The target is the autotransporter outer membrane beta-barrel domain-containing protein from Pseudomonadota, possibly one domain of it: MPDINLSAGGNRSIKYKDMGDGTQAEVVYIGGGSTGASSALPAGTDRSGTITTGGTAQTLAPSNASRVSLTGQNISTGDLWINEIGGTAAVNGTGSYKIASGQAFSIGTNRAISIVGATTGQQFTATET
The starting binder is a minibinder of 81 residues: SEEERRRALRRYLRLNREDFERMKRDAIRRGVPDLRLFLYPTLKMIYTSALERGFSPEEVYEGMKEEFPKYAEFFEEFRRQ

Structure prediction before any mutation:
Amino acid sequence: MPDINLSAGGNRSIKYKDMGDGTQAEVVYIGGGSTGASSALPAGTDRSGTITTGGTAQTLAPSNASRVSLTGQNISTGDLWINEIGGTAAVNGTGSYKIASGQAFSIGTNRAISIVGATTGQQFTATET
Amino acid sequence: SEEERRRALRRYLRLNREDFERMKRDAIRRGVPDLRLFLYPTLKMIYTSALERGFSPEEVYEGMKEEFPKYAEFFEEFRRQ
């Protein structure tokens, strides 16, 4: 996968870069980002809560472009439903995903997420990283 | 830099405005009986999450008034807490 230019800390390049040992390597730079070398994620943010009003959706997490994941668990005795595609969560509703009692969930979107349960007071835990 | 920080806050608020309006429209379509039960916690979470990201209360208050002008009374309340 050739790229064009010597590194300037920016966009994709085809140029060769001296590796410092007498060899050359073709270098690909993706603008605006690190090379993907991973480090430990920052401390997460708590998104745990309860269903404030049974049957009425509430926001589980707002849109956060920096979010890597949101994980949690239904610790109530009834089902919960999560909408992670931009709609409003609904009990047995289209666009929603059911989380049975005791079931863990993992959400990959960094956009806003809503949650609902049929019964006021249903508890859940969640952590945003 | 300060300019990068302001752009980050504006981007955050604009994305959340888009999601808020979409979710609000869907909540209305589904017939939620008291829309405030959706609106207040959503706006509060957008507000507190901006603070958690390190923006000052003043920046967040002004930005939210700009992006969500119809709900300024909510942000006044959030500031007092």

Everything said here about structure and binding is inferred by computation; none of it has been observed in the laboratory.

The site on the target combines strand residues (Gln58, Thr59, Leu60, Ala61, Asn83, Ser114) with loops around them. Three features matter for a designer. There is a modest greasy patch around Leu60, Ala61 and Pro62. There are loops rich in small residues, such as Gly86, Gly87 and Thr88, whose backbone is open to hydrogen bonding. And there are two positive charges, Arg47 and Arg111.

The starting binder meets this surface with two helices. On helix 1, the side chains of Arg22, Asp26 and Arg30 hydrogen-bond to the target's loop backbone, while Glu18 and Asp19 form salt bridges with target Arg111. On helix 2, Met45 covers the greasy patch and Glu52 pairs with target Arg47. This design is the first reference.

The first step makes two substitutions on helix 2, methionine 45 to glycine and serine 49 to asparagine. Against the target, this double variant is predicted to perform much worse than the reference, which stays in place. In the reference, Met45 lies against target Arg47, Thr59, Leu60 and Pro62, and Ser49 hydrogen-bonds to target Arg47. The model gives no reliable placement for the variant, so its new contacts cannot be read. Glycine has no side chain to cover a greasy patch, which may be part of the reason, but the two substitutions are not separated.

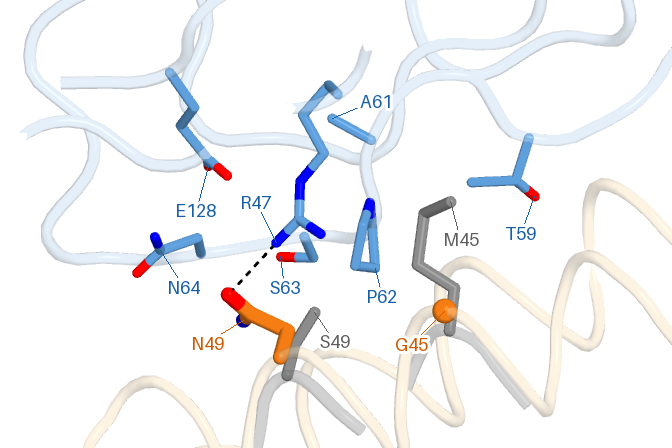
Serine 49 to asparagine and methionine 45 to glycine, with old side chains in gray, new ones in orange and target residues, including Arg47, Thr59 and Pro62, in blue. Here and below, any dashes link polar atoms that lie close in one sampled model; some don't hold up in repeat predictions, and the text doesn't count them.

The next step works on helix 1, with tyrosine 12 to tryptophan and arginine 30 to leucine. If the binder is edited this way, it is expected to bind the target less strongly, and the reference is kept. Tyr12 has only slight contact with target Pro62 and Ser63. Arg30 does more: its side chain hydrogen-bonds to the backbone of target Thr88 and Thr94 and rests on Ala90. Leucine cannot make those hydrogen bonds, a likely cost, though tryptophan 12 may contribute too. The variant's own pose is too uncertain to interpret.

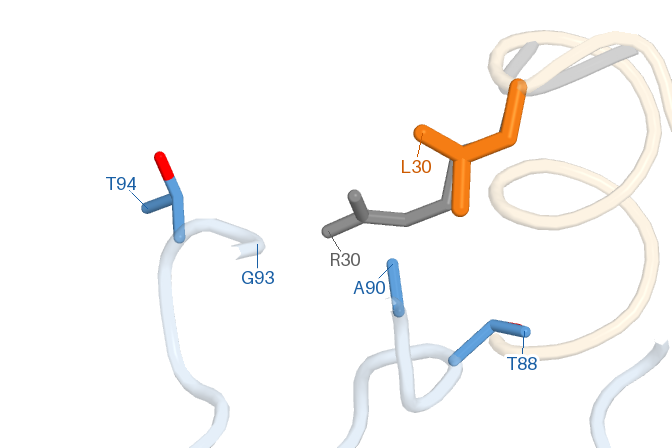
Arginine 30 to leucine, shown with target Thr88, Ala90, Gly93 and Thr94.

Now leucine 15 to aspartate is combined with methionine 45 to glutamine, one substitution on each helix. This variant is predicted to lose a great deal of affinity, so the reference is unchanged. Leu15 sits against target Ser63 and Arg111, and Met45 against the greasy patch. With no dependable pose for the pair, the safest inference is that glutamine is a poor match for a nonpolar surface. What aspartate 15 does by itself remains open.

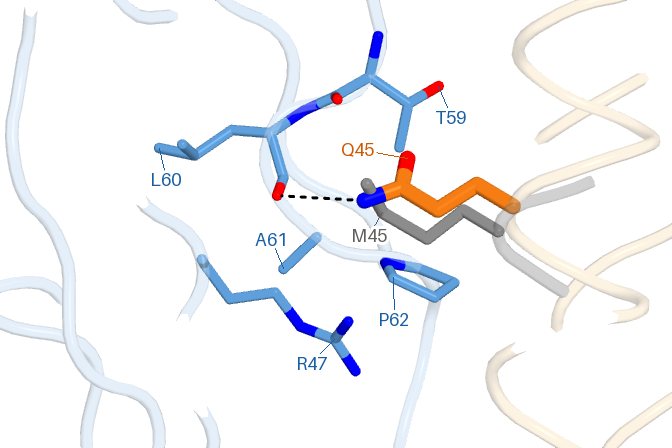
Methionine 45 to glutamine, shown with target Arg47, Thr59, Leu60, Ala61 and Pro62.

Helix 1 then takes glutamate 18 to alanine together with methionine 23 to histidine. Under this pair, the interface is predicted to become much weaker, and the reference stands. Glu18 forms a salt bridge with target Arg111, which alanine cannot replace. Met23 touches target Ser114, and its backbone hydrogen-bonds to Thr88. The loss of a charge partner for Arg111 is a plausible cause, but the model finds no trustworthy pose and the pair leaves the blame unassigned.

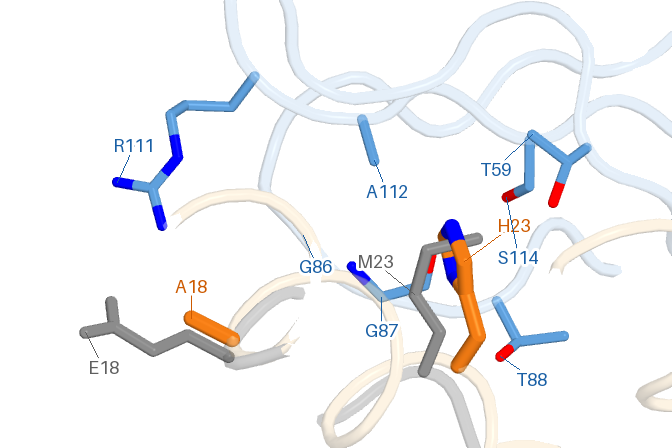
Methionine 23 to histidine and glutamate 18 to alanine, with the variant laid onto the earlier design's pose, near target Thr88, Arg111, Ala112 and Ser114.

The next step is a single substitution, arginine 30 to tyrosine. Given this change, the model would expect binding that is much diminished, so the reference remains. Arg30 offers a long, charged side chain that reaches the backbone of target Thr88 and Thr94. Tyrosine is aromatic and uncharged, and probably cannot reproduce that pair of hydrogen bonds. The variant's placement is again unclear, but here only one residue can be responsible.

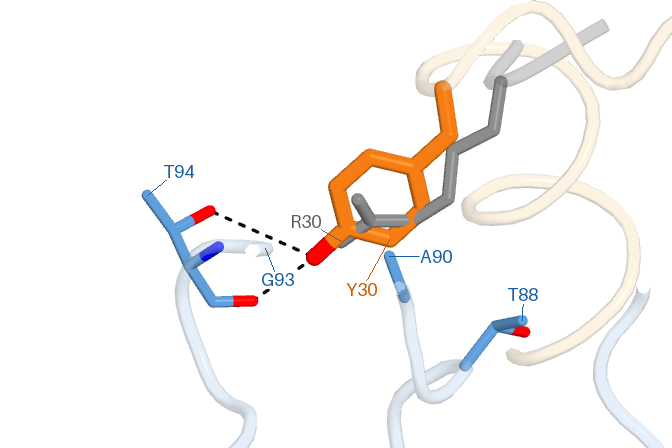
Arginine 30 to tyrosine, shown with target Thr88, Ala90, Gly93 and Thr94.

Methionine 23 to histidine now returns alone. Against the target, this variant is predicted to perform much worse than the reference, which is retained. The step shows that histidine 23 is enough to do serious predicted harm without any change at Glu18. Methionine is flexible and nonpolar, whereas histidine is a polar ring, and that may suit the contact with target Ser114 badly. No confident pose is available to test the idea.

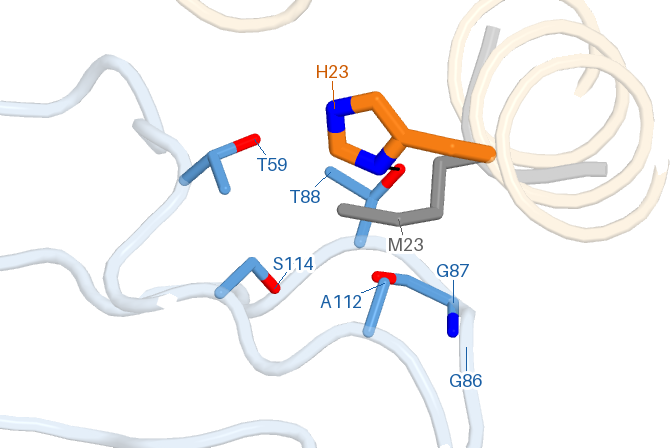
Methionine 23 to histidine, shown with target Thr59, Gly86, Gly87, Thr88, Ala112 and Ser114.

Two substitutions come next, tyrosine 12 to phenylalanine on helix 1 and arginine 53 to glutamine on helix 2. If the binder is edited this way, it is expected to bind the target more strongly, and the double variant becomes the new reference. The contacts do not explain the gain. Residue 12 goes from a slight touch on target Pro62 and Ser63 to a slight touch on Ser63 alone. Arg53 gives up a hydrogen bond to target Asn64, and Gln53 holds no lasting contact. Neither substitution can claim the credit.

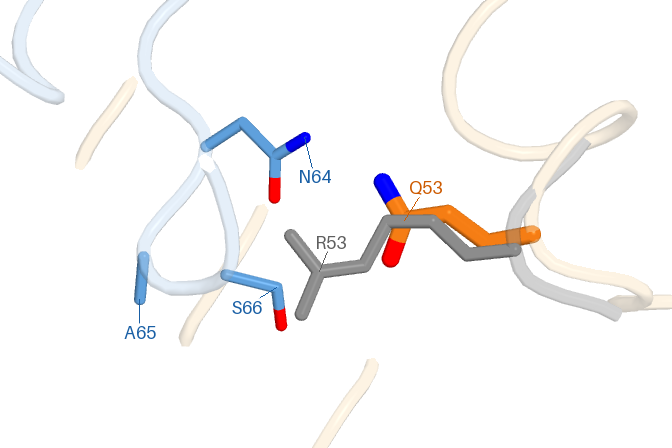
Arginine 53 to glutamine, shown with target Asn64, Ala65 and Ser66.

On this new reference, alanine 27 becomes serine. The variant is predicted to lose much of its affinity, and the reference is kept. Ala27 lies directly on target Thr88, and its backbone hydrogen-bonds to the same residue. Serine adds only one hydroxyl group, yet that may be too much bulk or polarity for so close a contact. The pose is not reliable enough to say which.

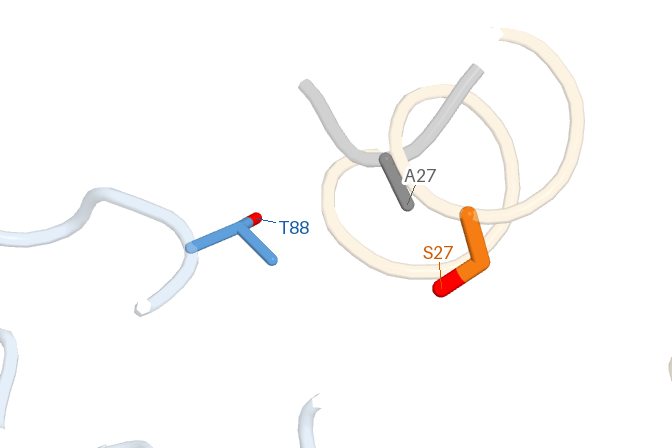
Alanine 27 to serine, shown with target Thr88.

Methionine 45 to glutamine is now tried alone. Under this substitution, the interface is predicted to become much weaker, and the reference does not change. This time there is a pose to study. Gln45 gains side-chain hydrogen bonds to the backbone of target Thr59 and Leu60, and its own backbone bonds to Arg47. It gives up packing on Leu60 and Ala61, however, and the binder shifts, losing Glu18's salt bridge with target Arg111. The new hydrogen bonds apparently do not repay the lost nonpolar cover and the disturbance elsewhere.

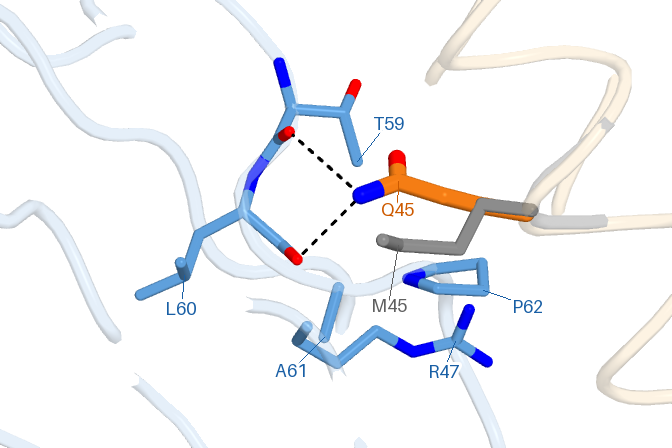
Methionine 45 to glutamine, with the old binder laid onto the new pose, near target Arg47, Thr59, Leu60, Ala61 and Pro62.

The next substitution trims arginine 30 to alanine. Given this change, the model would expect much diminished binding, so the reference stays. Alanine is too short and nonpolar to replace the hydrogen bonds to the backbone of target Thr88 and Thr94, which fits the loss seen with tyrosine. The variant's pose is not settled.

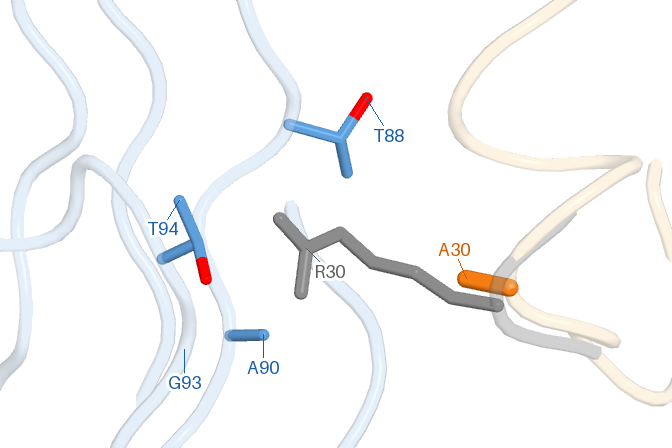
Arginine 30 to alanine, shown with target Thr88, Ala90, Gly93 and Thr94.

Helix 2 now receives isoleucine 46 to threonine and glutamate 52 to asparagine. Against the target, this double variant is predicted to perform much worse than the reference, which is kept. Ile46 only grazes target Pro62, while Glu52 forms a salt bridge with Arg47. Asparagine is neutral, so that charge pairing must go, a reasonable suspect. Threonine 46 cannot be cleared, since the two arrive together and no clear pose emerges.

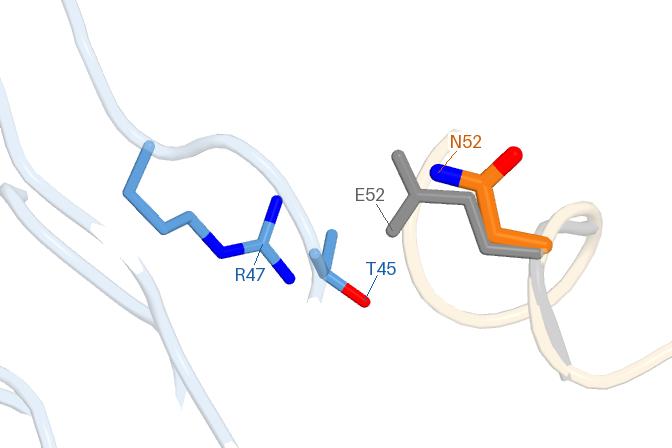
Glutamate 52 to asparagine, with the variant laid onto the earlier design's pose, near target Thr45 and Arg47.

Leucine 15 to glutamate is the next substitution. If the binder is edited this way, it is expected to bind the target more strongly, and the variant becomes the reference. Leu15 makes only light contact with target Ser63 and Arg111. Glu15 hydrogen-bonds to Ser63 and forms a salt bridge with Arg111. The binder shifts as well: Glu18 loses its salt bridge with Arg111, while Met23 gains packing on target Gln58 and Thr59. A polar side chain probably suits this polar corner better than leucine does.

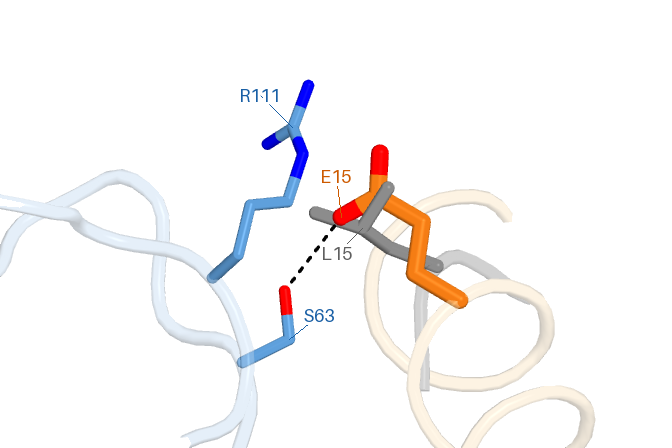
Leucine 15 to glutamate, shown with target Ser63 and Arg111.

From here, glutamate 15 to asparagine is paired with arginine 22 to asparagine. The double variant is predicted to lose affinity, and the reference remains. Asn15 keeps only a light touch on target Ser63. Arg22 had hydrogen-bonded to the backbone of Gly86 and rested on Gly87; the shorter Asn22 just reaches Thr88. Both sites give up contacts, so the loss cannot yet be divided between them.

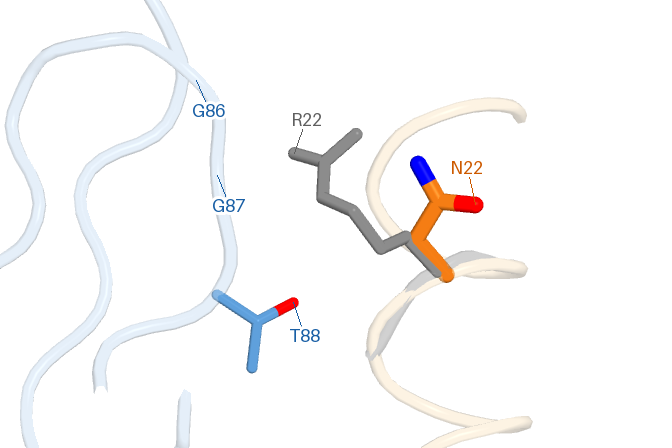
Arginine 22 to asparagine, shown with target Gly86, Gly87 and Thr88.

Aspartate 19 to glutamine follows. Under this substitution, the interface is predicted to become weaker, and the reference holds. The contacts alone would not suggest it: Gln19 still packs on target Ala112 and even gains a hydrogen bond to the backbone of Gly87. What disappears is a negative charge in the neighbourhood of target Arg111, which may matter even though this reference shows no direct contact between the two.

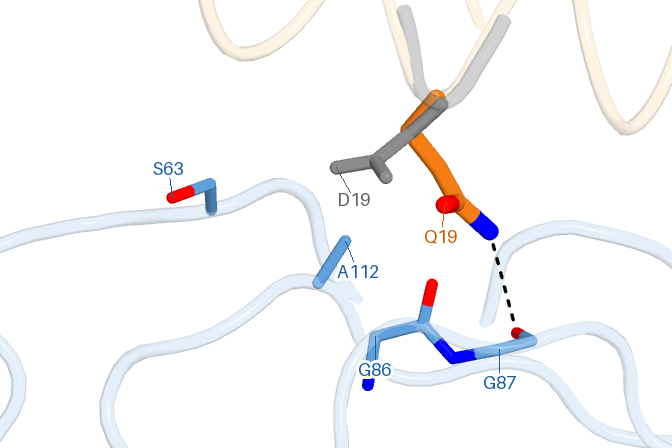
Aspartate 19 to glutamine, shown with target Ser63, Gly86, Gly87 and Ala112.

Next, glutamate 52 changes to tyrosine. Given this substitution, the model would expect much diminished binding, so the reference is unchanged. In the current pose, Glu52 hydrogen-bonds to target Thr45 and packs on it, with Arg47 nearby. Tyrosine is larger and carries no negative charge, either of which could hurt here. The pose is too uncertain to choose between them.

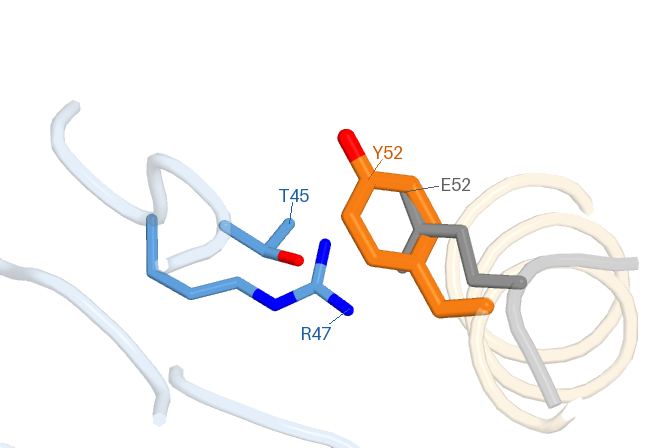
Glutamate 52 to tyrosine, with the variant laid onto the earlier design's pose, near target Thr45 and Arg47.

Phenylalanine 38 to valine is the next step. Against the target, this variant is predicted to perform much worse than the reference, which stays. Phe38 packs on target Thr56 and Gln58, whereas Val38 merely brushes Thr56 and Ala57. Glu52 recovers its salt bridge with Arg47, but Glu15 loses its hydrogen bond to Ser63. The smaller side chain probably leaves too little contact surface, and the regained salt bridge does not make up for it.

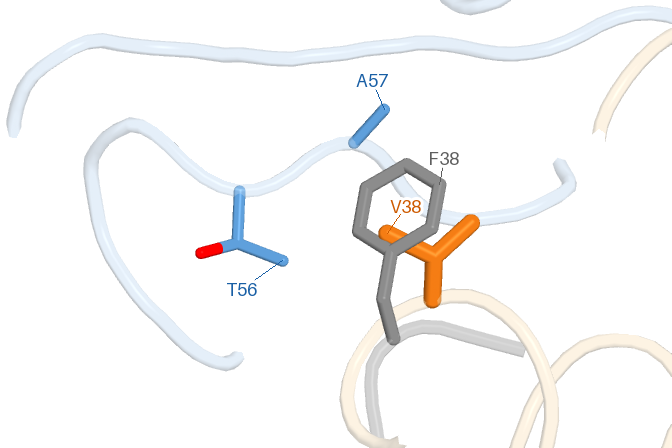
Phenylalanine 38 to valine, with the old binder laid onto the new pose, near target Thr56 and Ala57.

Glutamate 15 to asparagine now comes alone. If the binder is edited this way, it is expected to bind the target more strongly, and the variant becomes the reference. Asn15 itself only skims target Ser63 and Arg111, giving up the bonds Glu15 made. The binder shifts, however, so that Glu18 regains its salt bridge with Arg111, and Asp19 packs on Arg111 and hydrogen-bonds to the backbone of Ala112. A neutral residue 15 may leave Arg111 free for these neighbours. The earlier pair began from the same reference, so its loss now points to asparagine 22.

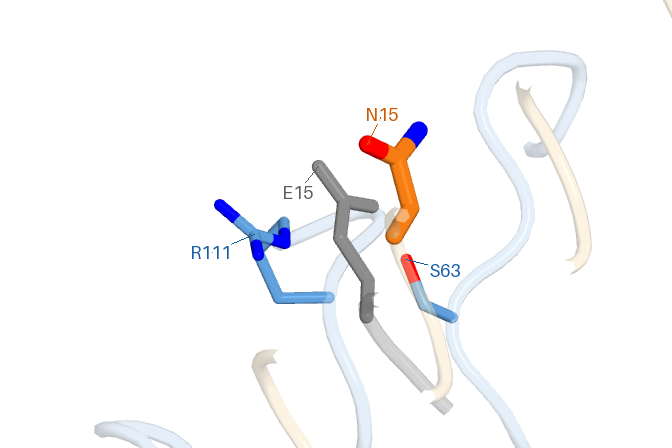
Glutamate 15 to asparagine, shown with target Ser63 and Arg111.

Finally, leucine 51 becomes arginine. The variant is predicted to lose much of its affinity, and the reference is kept. Residue 51 has no lasting contact with the target before or after, so direct contacts cannot explain the result. The binder does shift, and the contacts Glu18 and Asp19 had just regained with Arg111 and Ala112 are lost again. A charge placed where a greasy residue was may disturb the binder itself.

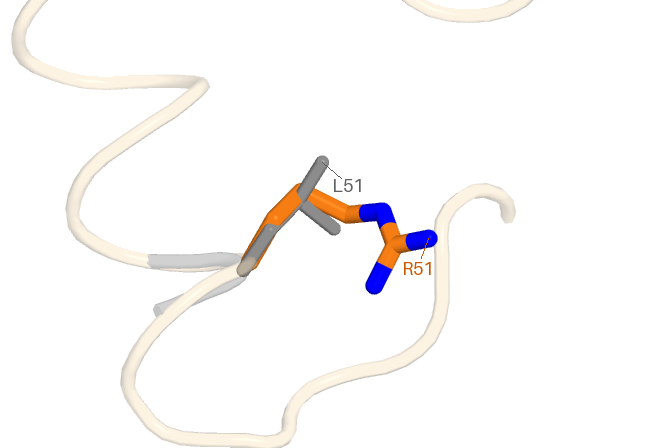
Leucine 51 to arginine, with the old binder laid onto the new pose and no target residue close enough to be drawn.

The best design overall is therefore the one carrying phenylalanine 12, asparagine 15 and glutamine 53, predicted to bind far better than the starting binder: SEEERRRALRRFLRNNREDFERMKRDAIRRGVPDLRLFLYPTLKMIYTSALEQGFSPEEVYEGMKEEFPKYAEFFEEFRRQ

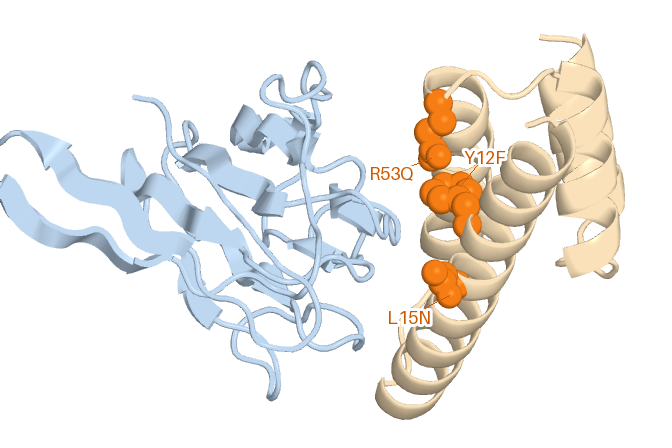
The whole final complex, with the target in pale blue, the binder in pale orange and the side chains that differ from the start as orange spheres.

What does this target want from a binder? The predictions favor a long, positively charged side chain at position 30, reaching the loop backbone at Thr88 and Thr94; tyrosine and alanine both fail there alone, and leucine fails in a pair. Arginine 22 also appears worth keeping. Positions 23 and 45 favor methionine, and added polarity is costly at both: histidine fails at 23, and glutamine fails at 45 even with new hydrogen bonds. Position 38 favors the broad phenylalanine over valine, and position 27 favors alanine, small enough to sit against Thr88.

The target's arginines call for negative charge, but in the right places. Aspartate 19 is favored over glutamine, and glutamate 52 over tyrosine. Glutamate 18 looks valuable by its contacts, though its removal was tried only alongside another harmful change. At position 15, glutamate improves on leucine and asparagine improves on glutamate, so a direct bond to Arg111 from that position is not essential when Glu18 and Asp19 supply it. Aspartate 15 remains unjudged, as do the separate merits of phenylalanine 12 and glutamine 53.

The things to avoid, then, are shortening the arginines, putting polar groups on the greasy patch, and placing a charge at position 51. That last case carries a general lesson: a residue that never touches the target can still decide how well the rest of the binder is predicted to meet it.